The target was an anti-sigma factor antagonist from Planosporangium, or possibly one domain of that protein.

Target sequence: MQPAVNRVGDPLALTRSVASDGTVCLAAWGEIDICNVDRLRTVIESSINEPTTRCLTLDLADLDYIDSMGVSALIGGLRLAQQNGTTFAVVNPRGEVLRVLKILGLDQVLSPDA

Its site combined two helical stretches with neighbouring loops. One stretch carried S68, V71, S72, I75, L78 and R79, and the other E96, R99, V100, K102, I103 and L104. The loops supplied Y65, I66, D67, G105, L106 and V109. The starting design, a 64-residue minibinder, met this surface with its first two helices.

Starting binder sequence: SPERDIRLLKTLIQAAQIIAKYFGNIDEPIKNFQEVIEEYKDSPDAEIRKLVEILKELIEEFEQ

The predicted pose of the binder on its target:
């Protein structure tokens, strides 16, 4: 069920939690597209750039749709994390989102423990 | 649904160009793109067939 914090007309909801061990958990609900991808990119990048972040996990269990701009944001996050020595992992993609990532060959790259 | 399939194909075409930009090739997804082409090549929807042809051309450009 989507969180009630969605902006009017924005199908993407994000939540973020930070654990004391340096794990940041980011969850996405709904749909990622050009209208909201900058929000996602900013949260990913700021989380990776935090000096205390050891691991950023992006949970896609409730994400219903991703377009090419969303894919670009995930790749950008992976590259920034590699530069910073931060673990970045995408978990629980399903349905159409999983199909997109698999077809593009990104399901293993973004989820290293697969 | 043809609307969902059109959306998928457009995403794949655009994302393939993004992947090529960042990784220098699309060798990893090539087989998967060929499977998508086979799945949709005979679709009754004209827009889907048009997008399949665009995806075919894109793959040919990257294989060169």

Nothing was measured at the bench, and every structure and effect on binding described here was computed. Each mutant was made from the running best and compared with it.

## Mutant 1: I19->L

On this prediction, I19->L made binding no different. In the binder's first helix, isoleucine had rested against target L104 and L106, and leucine did the same. The two are equally large and nonpolar, so moving the branch point apparently mattered little. The starting design remained the running best.

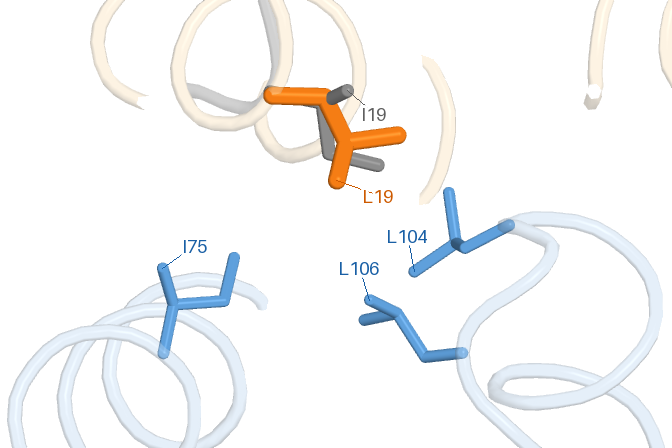
Binder swap I19->L beside target I75, L104 and L106, with the old side chain gray, the new one orange and target residues blue. Dashes in these pictures mark polar contacts in a single prediction; the text goes by what most predictions agree on, which may be fewer bonds.

## Mutant 2: I19->V

I19->V was expected to raise affinity for the target. Valine, one carbon smaller, kept the contacts with target L104 and L106, while binder A15, a turn away, newly reached target S68 and V71. The smaller side chain may have let the first helix settle closer. This mutant became the running best.

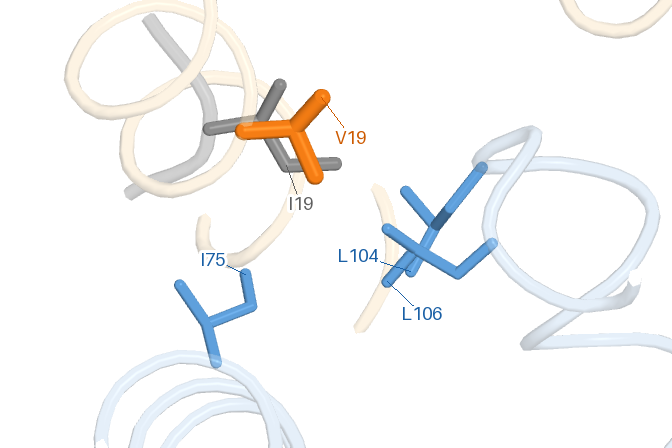
Binder swap I19->V with target I75, L104 and L106.

## Mutant 3: Y22->E

In the model, Y22->E seemed not to matter for binding. The tyrosine, late in the first helix, had lain against target I75 and R79. Glutamate still touched I75 and formed both a salt bridge and a backbone hydrogen bond with R79. Charge pairing plausibly made up for the lost ring, but the swap was not kept.

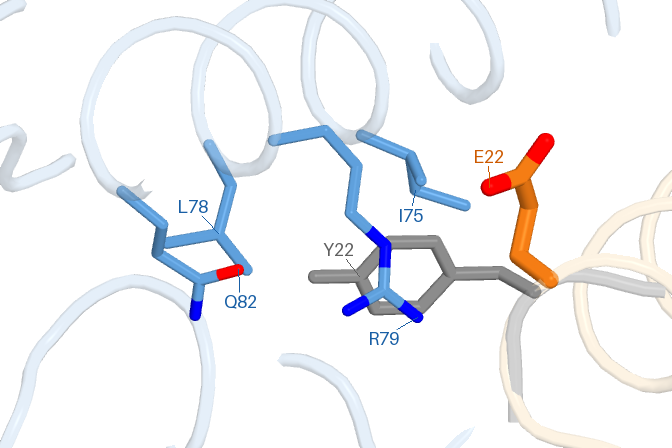
Binder swap Y22->E with target I75, L78, R79 and Q82.

## Mutant 4: E39->P

Relative to the running best, E39->P made the design a poorer predicted binder. The glutamate in the second helix had formed a salt bridge with target R99, whereas proline made no lasting contact. Proline also lacks the amide hydrogen that helical bonding requires, so the cost could have come from the lost charge pair, a disturbed helix or both.

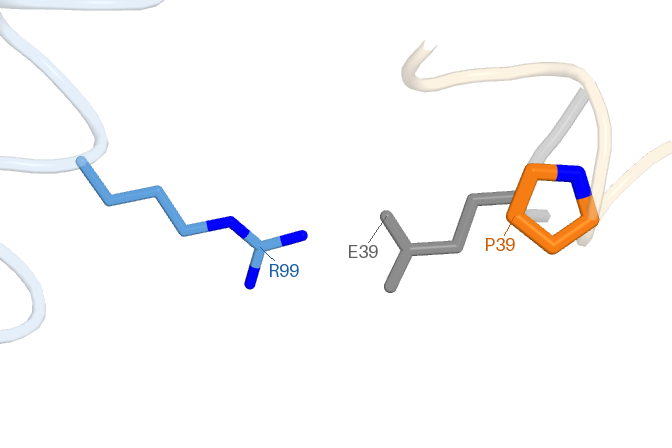
Binder swap E39->P with target R99.

## Mutant 5: R7->W/Y22->F/Y40->L

The R7->W/Y22->F/Y40->L mutant was computed to bind more weakly than the running best. At binder position 7, tryptophan gave up the salt bridge to target E96, instead hydrogen bonding to Y65 and lying against Y65, E96 and V100. Binder F22 added target L78 and Q82 to the tyrosine's partners. However, binder L40 lost the hydrogen bond to target R99, and binder A15 slipped off target S68 and V71. Broader contact around the new rings evidently did not suffice, though no single swap could be blamed.

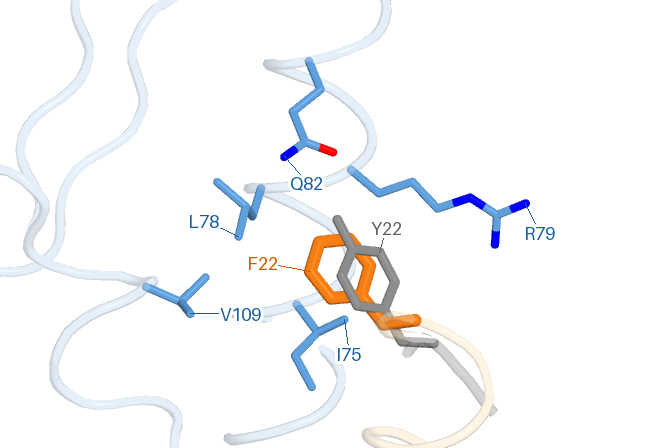
Binder swap Y22->F with target I75, L78, R79, Q82 and V109.

## Mutant 6: N25->M/P29->L/Y40->F

Carrying N25->M/P29->L/Y40->F, the binder was predicted to attach more firmly. In the loop between its first two helices, N25 had made no stable contact, but methionine reached target G105 and V109. Leucine at binder position 29 lay on target L104, as proline had, while F40 lacked the hydroxyl for bonding to target R99 and only grazed it. Binder I18 shifted from target S68 and S72 to I75, and binder F23 gained contact at I75 and L78.

Fuller coverage of the nonpolar surface was a likely explanation, although the credit belonged to the swaps as a set. All three joined V19 in the new running best.

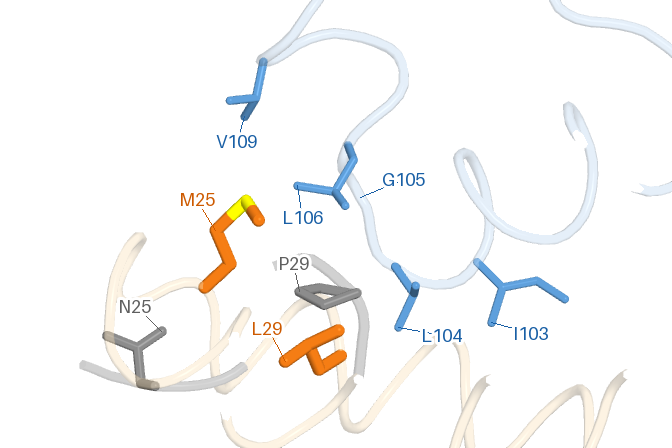
Binder swaps P29->L and N25->M with target I103, L104, G105, L106 and V109.

## Mutant 7: F33->W

On this prediction, F33->W made binding much weaker. Both rings, projecting from the second helix, met target I103 and L104. With tryptophan, however, binder I18 lost target I75, and binder M25 lost target G105 and V109. These distant losses suggested that the larger ring did not fit and shifted the binder on the site.

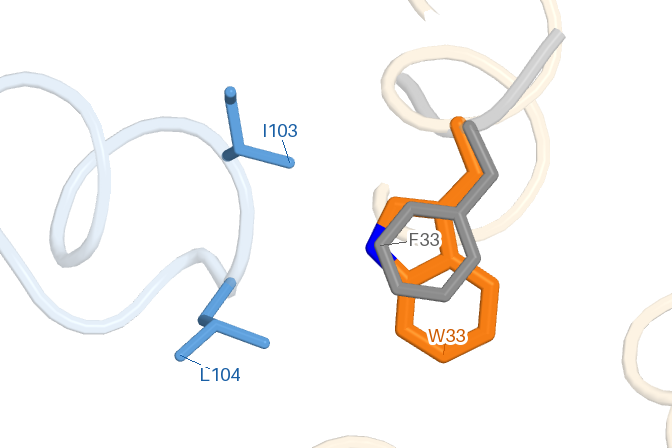
Binder swap F33->W with target I103 and L104.

## Mutant 8: Y22->E

Y22->E, now in the updated running best, was expected to leave affinity intact. Glutamate again touched target I75 and held R79 through a salt bridge and a backbone hydrogen bond. Binder I18 lost target I75 and binder M25 lost target V109 without evident cost. Position 22 thus accepted ring or acid in both backgrounds, and tyrosine stayed.

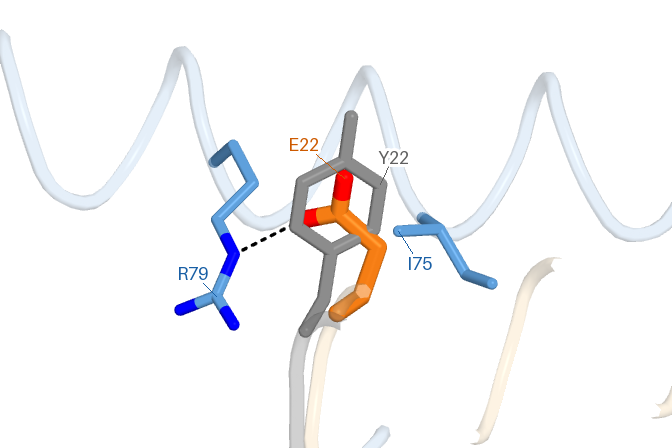
Binder swap Y22->E with target I75 and R79.

## Mutant 9: E28->D

E28->D seemed not to affect modelled binding. The glutamate, early in the second helix, had only brushed target G105, and the shorter aspartate kept the charge but had no consistent partner. This peripheral position apparently contributed little. Binder I18 again left target I75, so that loss alone could hardly explain a weaker prediction. The running best was unchanged.

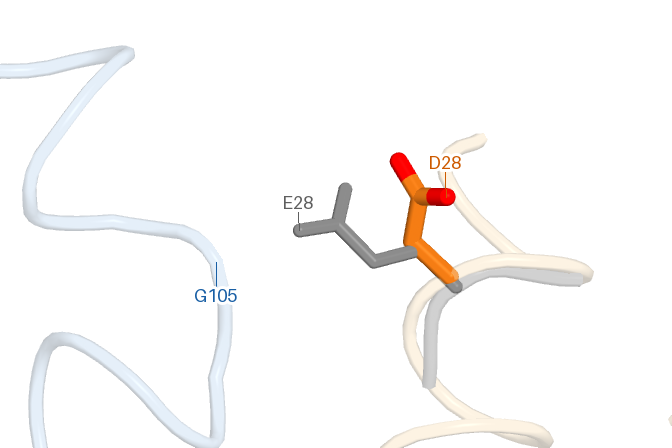
Binder swap E28->D with target G105.

## Mutant 10: T11->Q/Q14->E/Y22->W

T11->Q/Q14->E/Y22->W made the design a far poorer predicted binder than the running best. Binder T11 had sat against target D67 and V100, whereas the longer glutamine turned to Y65 and hydrogen bonded to the I66 backbone. Binder E14 lost the hydrogen bond to target S68, and W22 kept target I75 and R79. Binder A15, I18 and M25 lost target V71, I75 and G105, respectively. Added bulk, or a new acid near target D67, may have unseated the first helix.

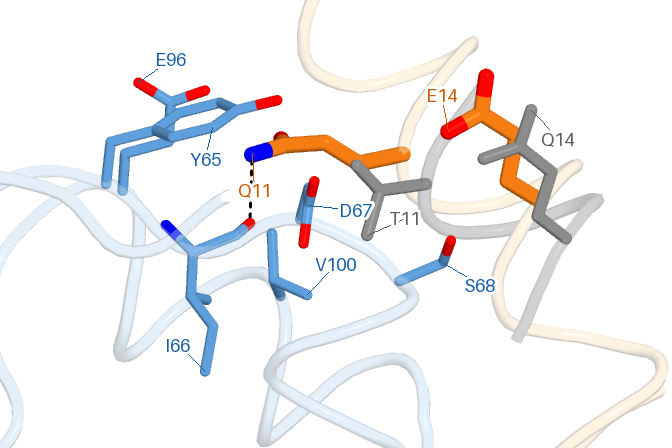
Binder swaps T11->Q and Q14->E with target Y65, I66, D67, S68, E96 and V100.

## Mutant 11: V19->A/L29->M/E39->I

The V19->A/L29->M/E39->I mutant was computed to bind far more weakly. Alanine at binder position 19 no longer reached target L104 or L106 and scarcely met I75. Binder M29 retained target L104, but I39 could not pair with target R99. Binder F23 also lost target V109, and binder E28 came near the like-charged target D107. A gap in the nonpolar packing and a broken salt bridge were both plausible causes.

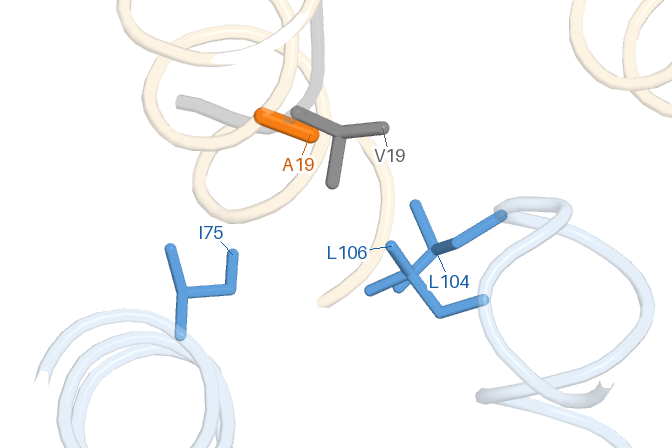
Binder swap V19->A with target I75, L104 and L106.

## Mutant 12: L8->Y/A15->M/Y22->A

With L8->Y/A15->M/Y22->A, the binder was predicted to attach much less firmly. Binder Y8 kept target R99 and added V100. Binder M15 met the same target residues as alanine, S68, V71 and L104, with much more bulk to accommodate. Binder A22 lost target R79 and nearly lost I75, while binder T11 and I18 came off target D67 and I75. The first helix may have been crowded in the middle and undersupported near its end.

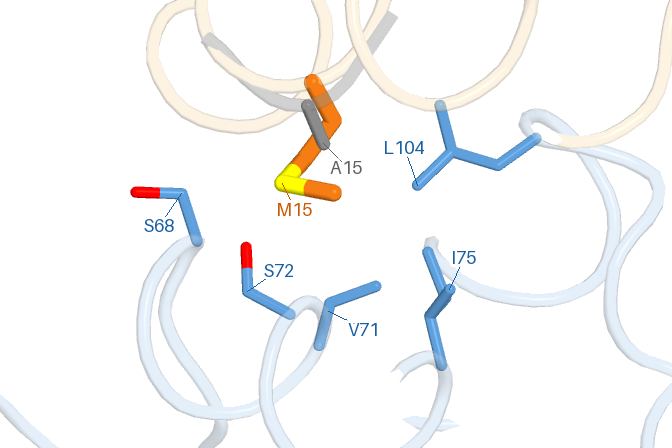
Binder swap A15->M with target S68, V71, S72, I75 and L104.

## Mutant 13: A15->L/M25->H/E39->Y

On this prediction, A15->L/M25->H/E39->Y weakened binding. Binder L15 kept alanine's partners, but nearby T11 moved from target D67 and V100 to S68, as though the helix had been displaced. Binder H25 stayed on target G105 and hydrogen bonded to the L104 backbone, giving up V109. Binder Y39 replaced the salt bridge to target R99 with a glancing contact. Any of these changes could have contributed.

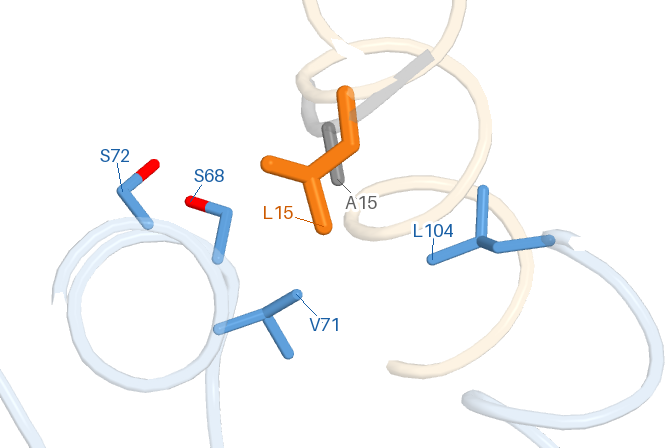
Binder swap A15->L with target S68, V71, S72 and L104.

## Mutant 14: A16->G/M25->L/E28->N

A16->G/M25->L/E28->N was expected to leave affinity about where it was. Binder position 16 only skimmed target L104 as either alanine or glycine, and N28 lost a marginal contact with target G105. Binder L25 lightly touched target L104, G105 and V109, where methionine had rested on the last two. Close packing by that methionine therefore appeared dispensable, at least in this combination. The swaps were not adopted.

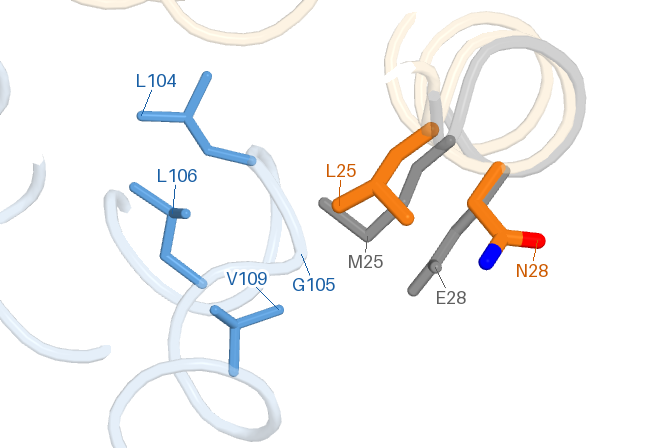
Binder swaps M25->L and E28->N with target L104, G105, L106 and V109.

## Mutant 15: L12->V/I18->F/F23->M

In the model, L12->V/I18->F/F23->M seemed to make no difference to binding. Binder V12 still met target I103 and L104, F18 added target S72 to I75, and M23 retained target I75, L78, L106 and V109. Binder T11 gained a hydrogen bond to the target I66 backbone, while Y22 and M25 lost target I75 and V109. All three swaps preserved nonpolar character and existing partners, which probably explained the tolerance. The running best stood.

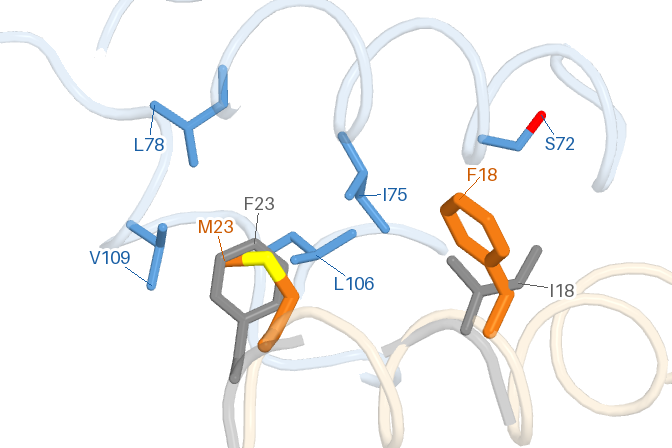
Binder swaps F23->M and I18->F with target S72, I75, L78, L106 and V109.

## Mutant 16: A15->M

Relative to the running best, A15->M alone gave a poorer predicted binder. Methionine faced target S68, V71 and L104, as alanine had, but binder T11 exchanged target V100 for S68 and binder I18 left target I75. Together with the leucine in mutant 13, this suggested too little room for a large side chain. The decline was milder than in mutant 12, implying that L8->Y, Y22->A or both had added to the cost there.

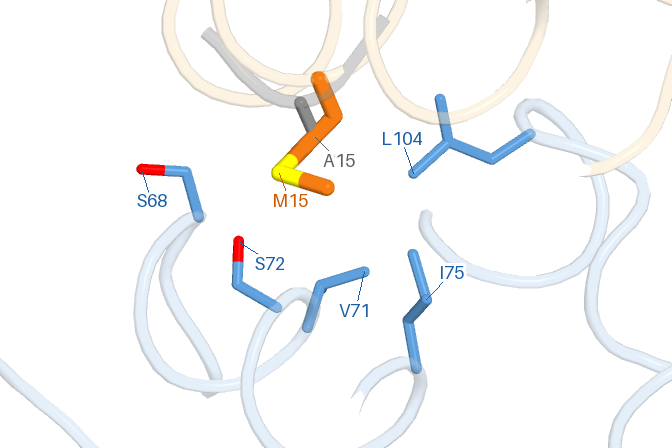
Binder swap A15->M with target S68, V71, S72, I75 and L104.

## Mutant 17: R7->M/L8->Q/F33->Y

The R7->M/L8->Q/F33->Y mutant was computed to bind far more weakly than the running best. Binder M7 kept target Y65 but lost the salt bridge to E96. Binder Q8 hydrogen bonded to target R99 and touched V100, which binder T11 lost. Binder Y33 remained on target I103 and L104, bringing a hydroxyl into nonpolar surroundings. Given the tryptophan result, position 33 was a reasonable suspect, though the contacts did not settle the matter.

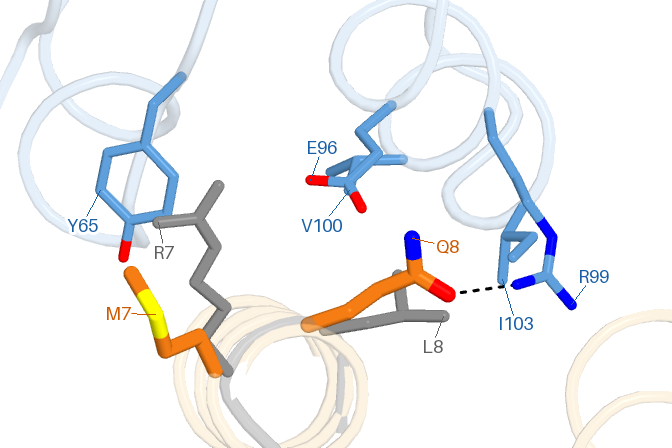
Binder swaps L8->Q and R7->M with target Y65, E96, R99, V100 and I103.

## Mutant 18: Q14->N/V19->I/F23->R

Carrying Q14->N/V19->I/F23->R, the binder was predicted to attach far less firmly. The shorter N14 lost the hydrogen bond to target S68, and the restored I19 met target I75 and L104 rather than L104 and L106. Binder F23 had covered target I75, L78, L106 and V109, whereas arginine held none of them. A charge is poorly suited to such a patch and was probably a major cause, although reversing the earlier valine swap may also have contributed.

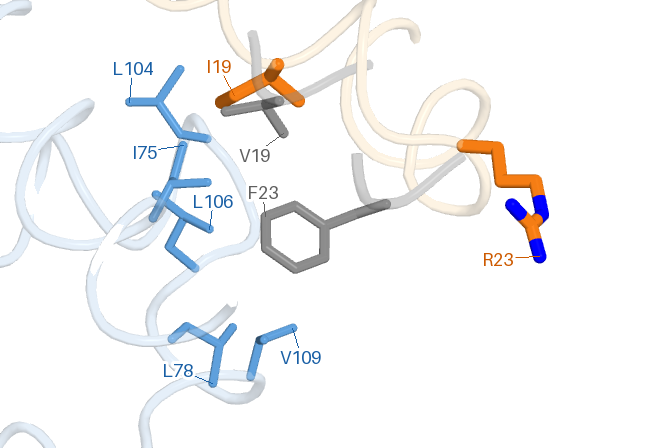
Binder swaps V19->I and F23->R with target I75, L78, L104, L106 and V109.

## Mutant 19: R7->D

On this prediction, R7->D left binding essentially unchanged. Aspartate, early in the first helix, still touched target Y65 but could not form the salt bridge to E96. Since even charge reversal was tolerated, that bridge was probably of little value, and its loss was unlikely to explain mutants 5 and 17. Arginine was retained.

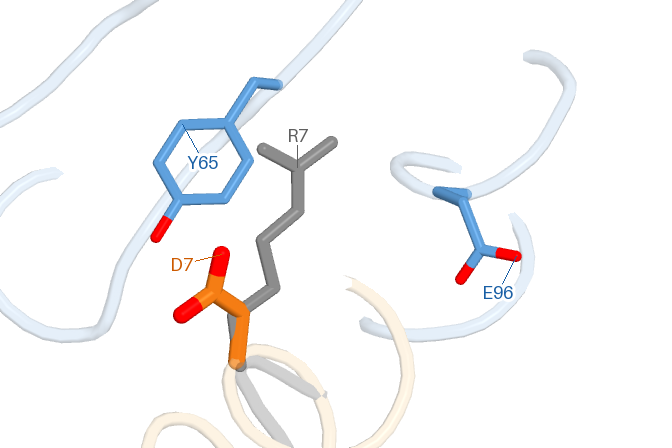
Binder swap R7->D with target Y65 and E96.

## The resulting design

The best design overall was mutant 6, which carried I19->V/N25->M/P29->L/Y40->F. It was predicted to bind better than the starting design, and its interface was modelled with confidence.

Final binder sequence: SPERDIRLLKTLIQAAQIVAKYFGMIDELIKNFQEVIEEFKDSPDAEIRKLVEILKELIEEFEQ

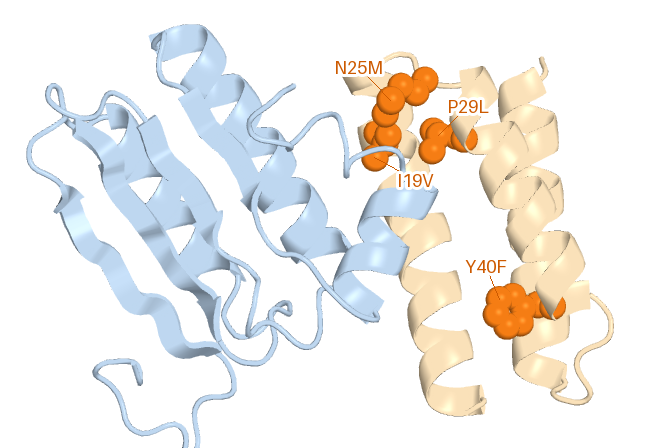
The final complex, with the target pale blue, the binder pale orange and the side chains that differ from the start as orange spheres.

The predictions favored close nonpolar coverage of target I103 and L104 and of the adjoining patch formed by I75, L78, L106 and V109. Binder L12, A15, V19, L29, F33 and V36 surrounded the first pair, and F23 covered the patch. Size mattered, with alanine preferred at binder position 15, valine at 19 and phenylalanine at 33. Positions 12, 18 and 23 accepted other nonpolar residues when changed together, and the favored loop had methionine or leucine at 25.

Around this centre, the favored design kept binder T11 against target D67 and V100, Q14 bonded to target S68, N32 bonded to the target I103 backbone and E39 paired with target R99. Every mutant that replaced T11, Q14 or E39 fared worse, although only the proline at 39 was tested alone. Binder position 22 could meet target R79 with tyrosine or glutamate, and positions 7 and 28 were permissive.

The predictions argued most directly against bulk at binder position 15, tryptophan at 33 and proline at 39. On the weaker evidence of combined swaps, they also disfavored alanine at 19 or 22, tyrosine at 33 and arginine at 23.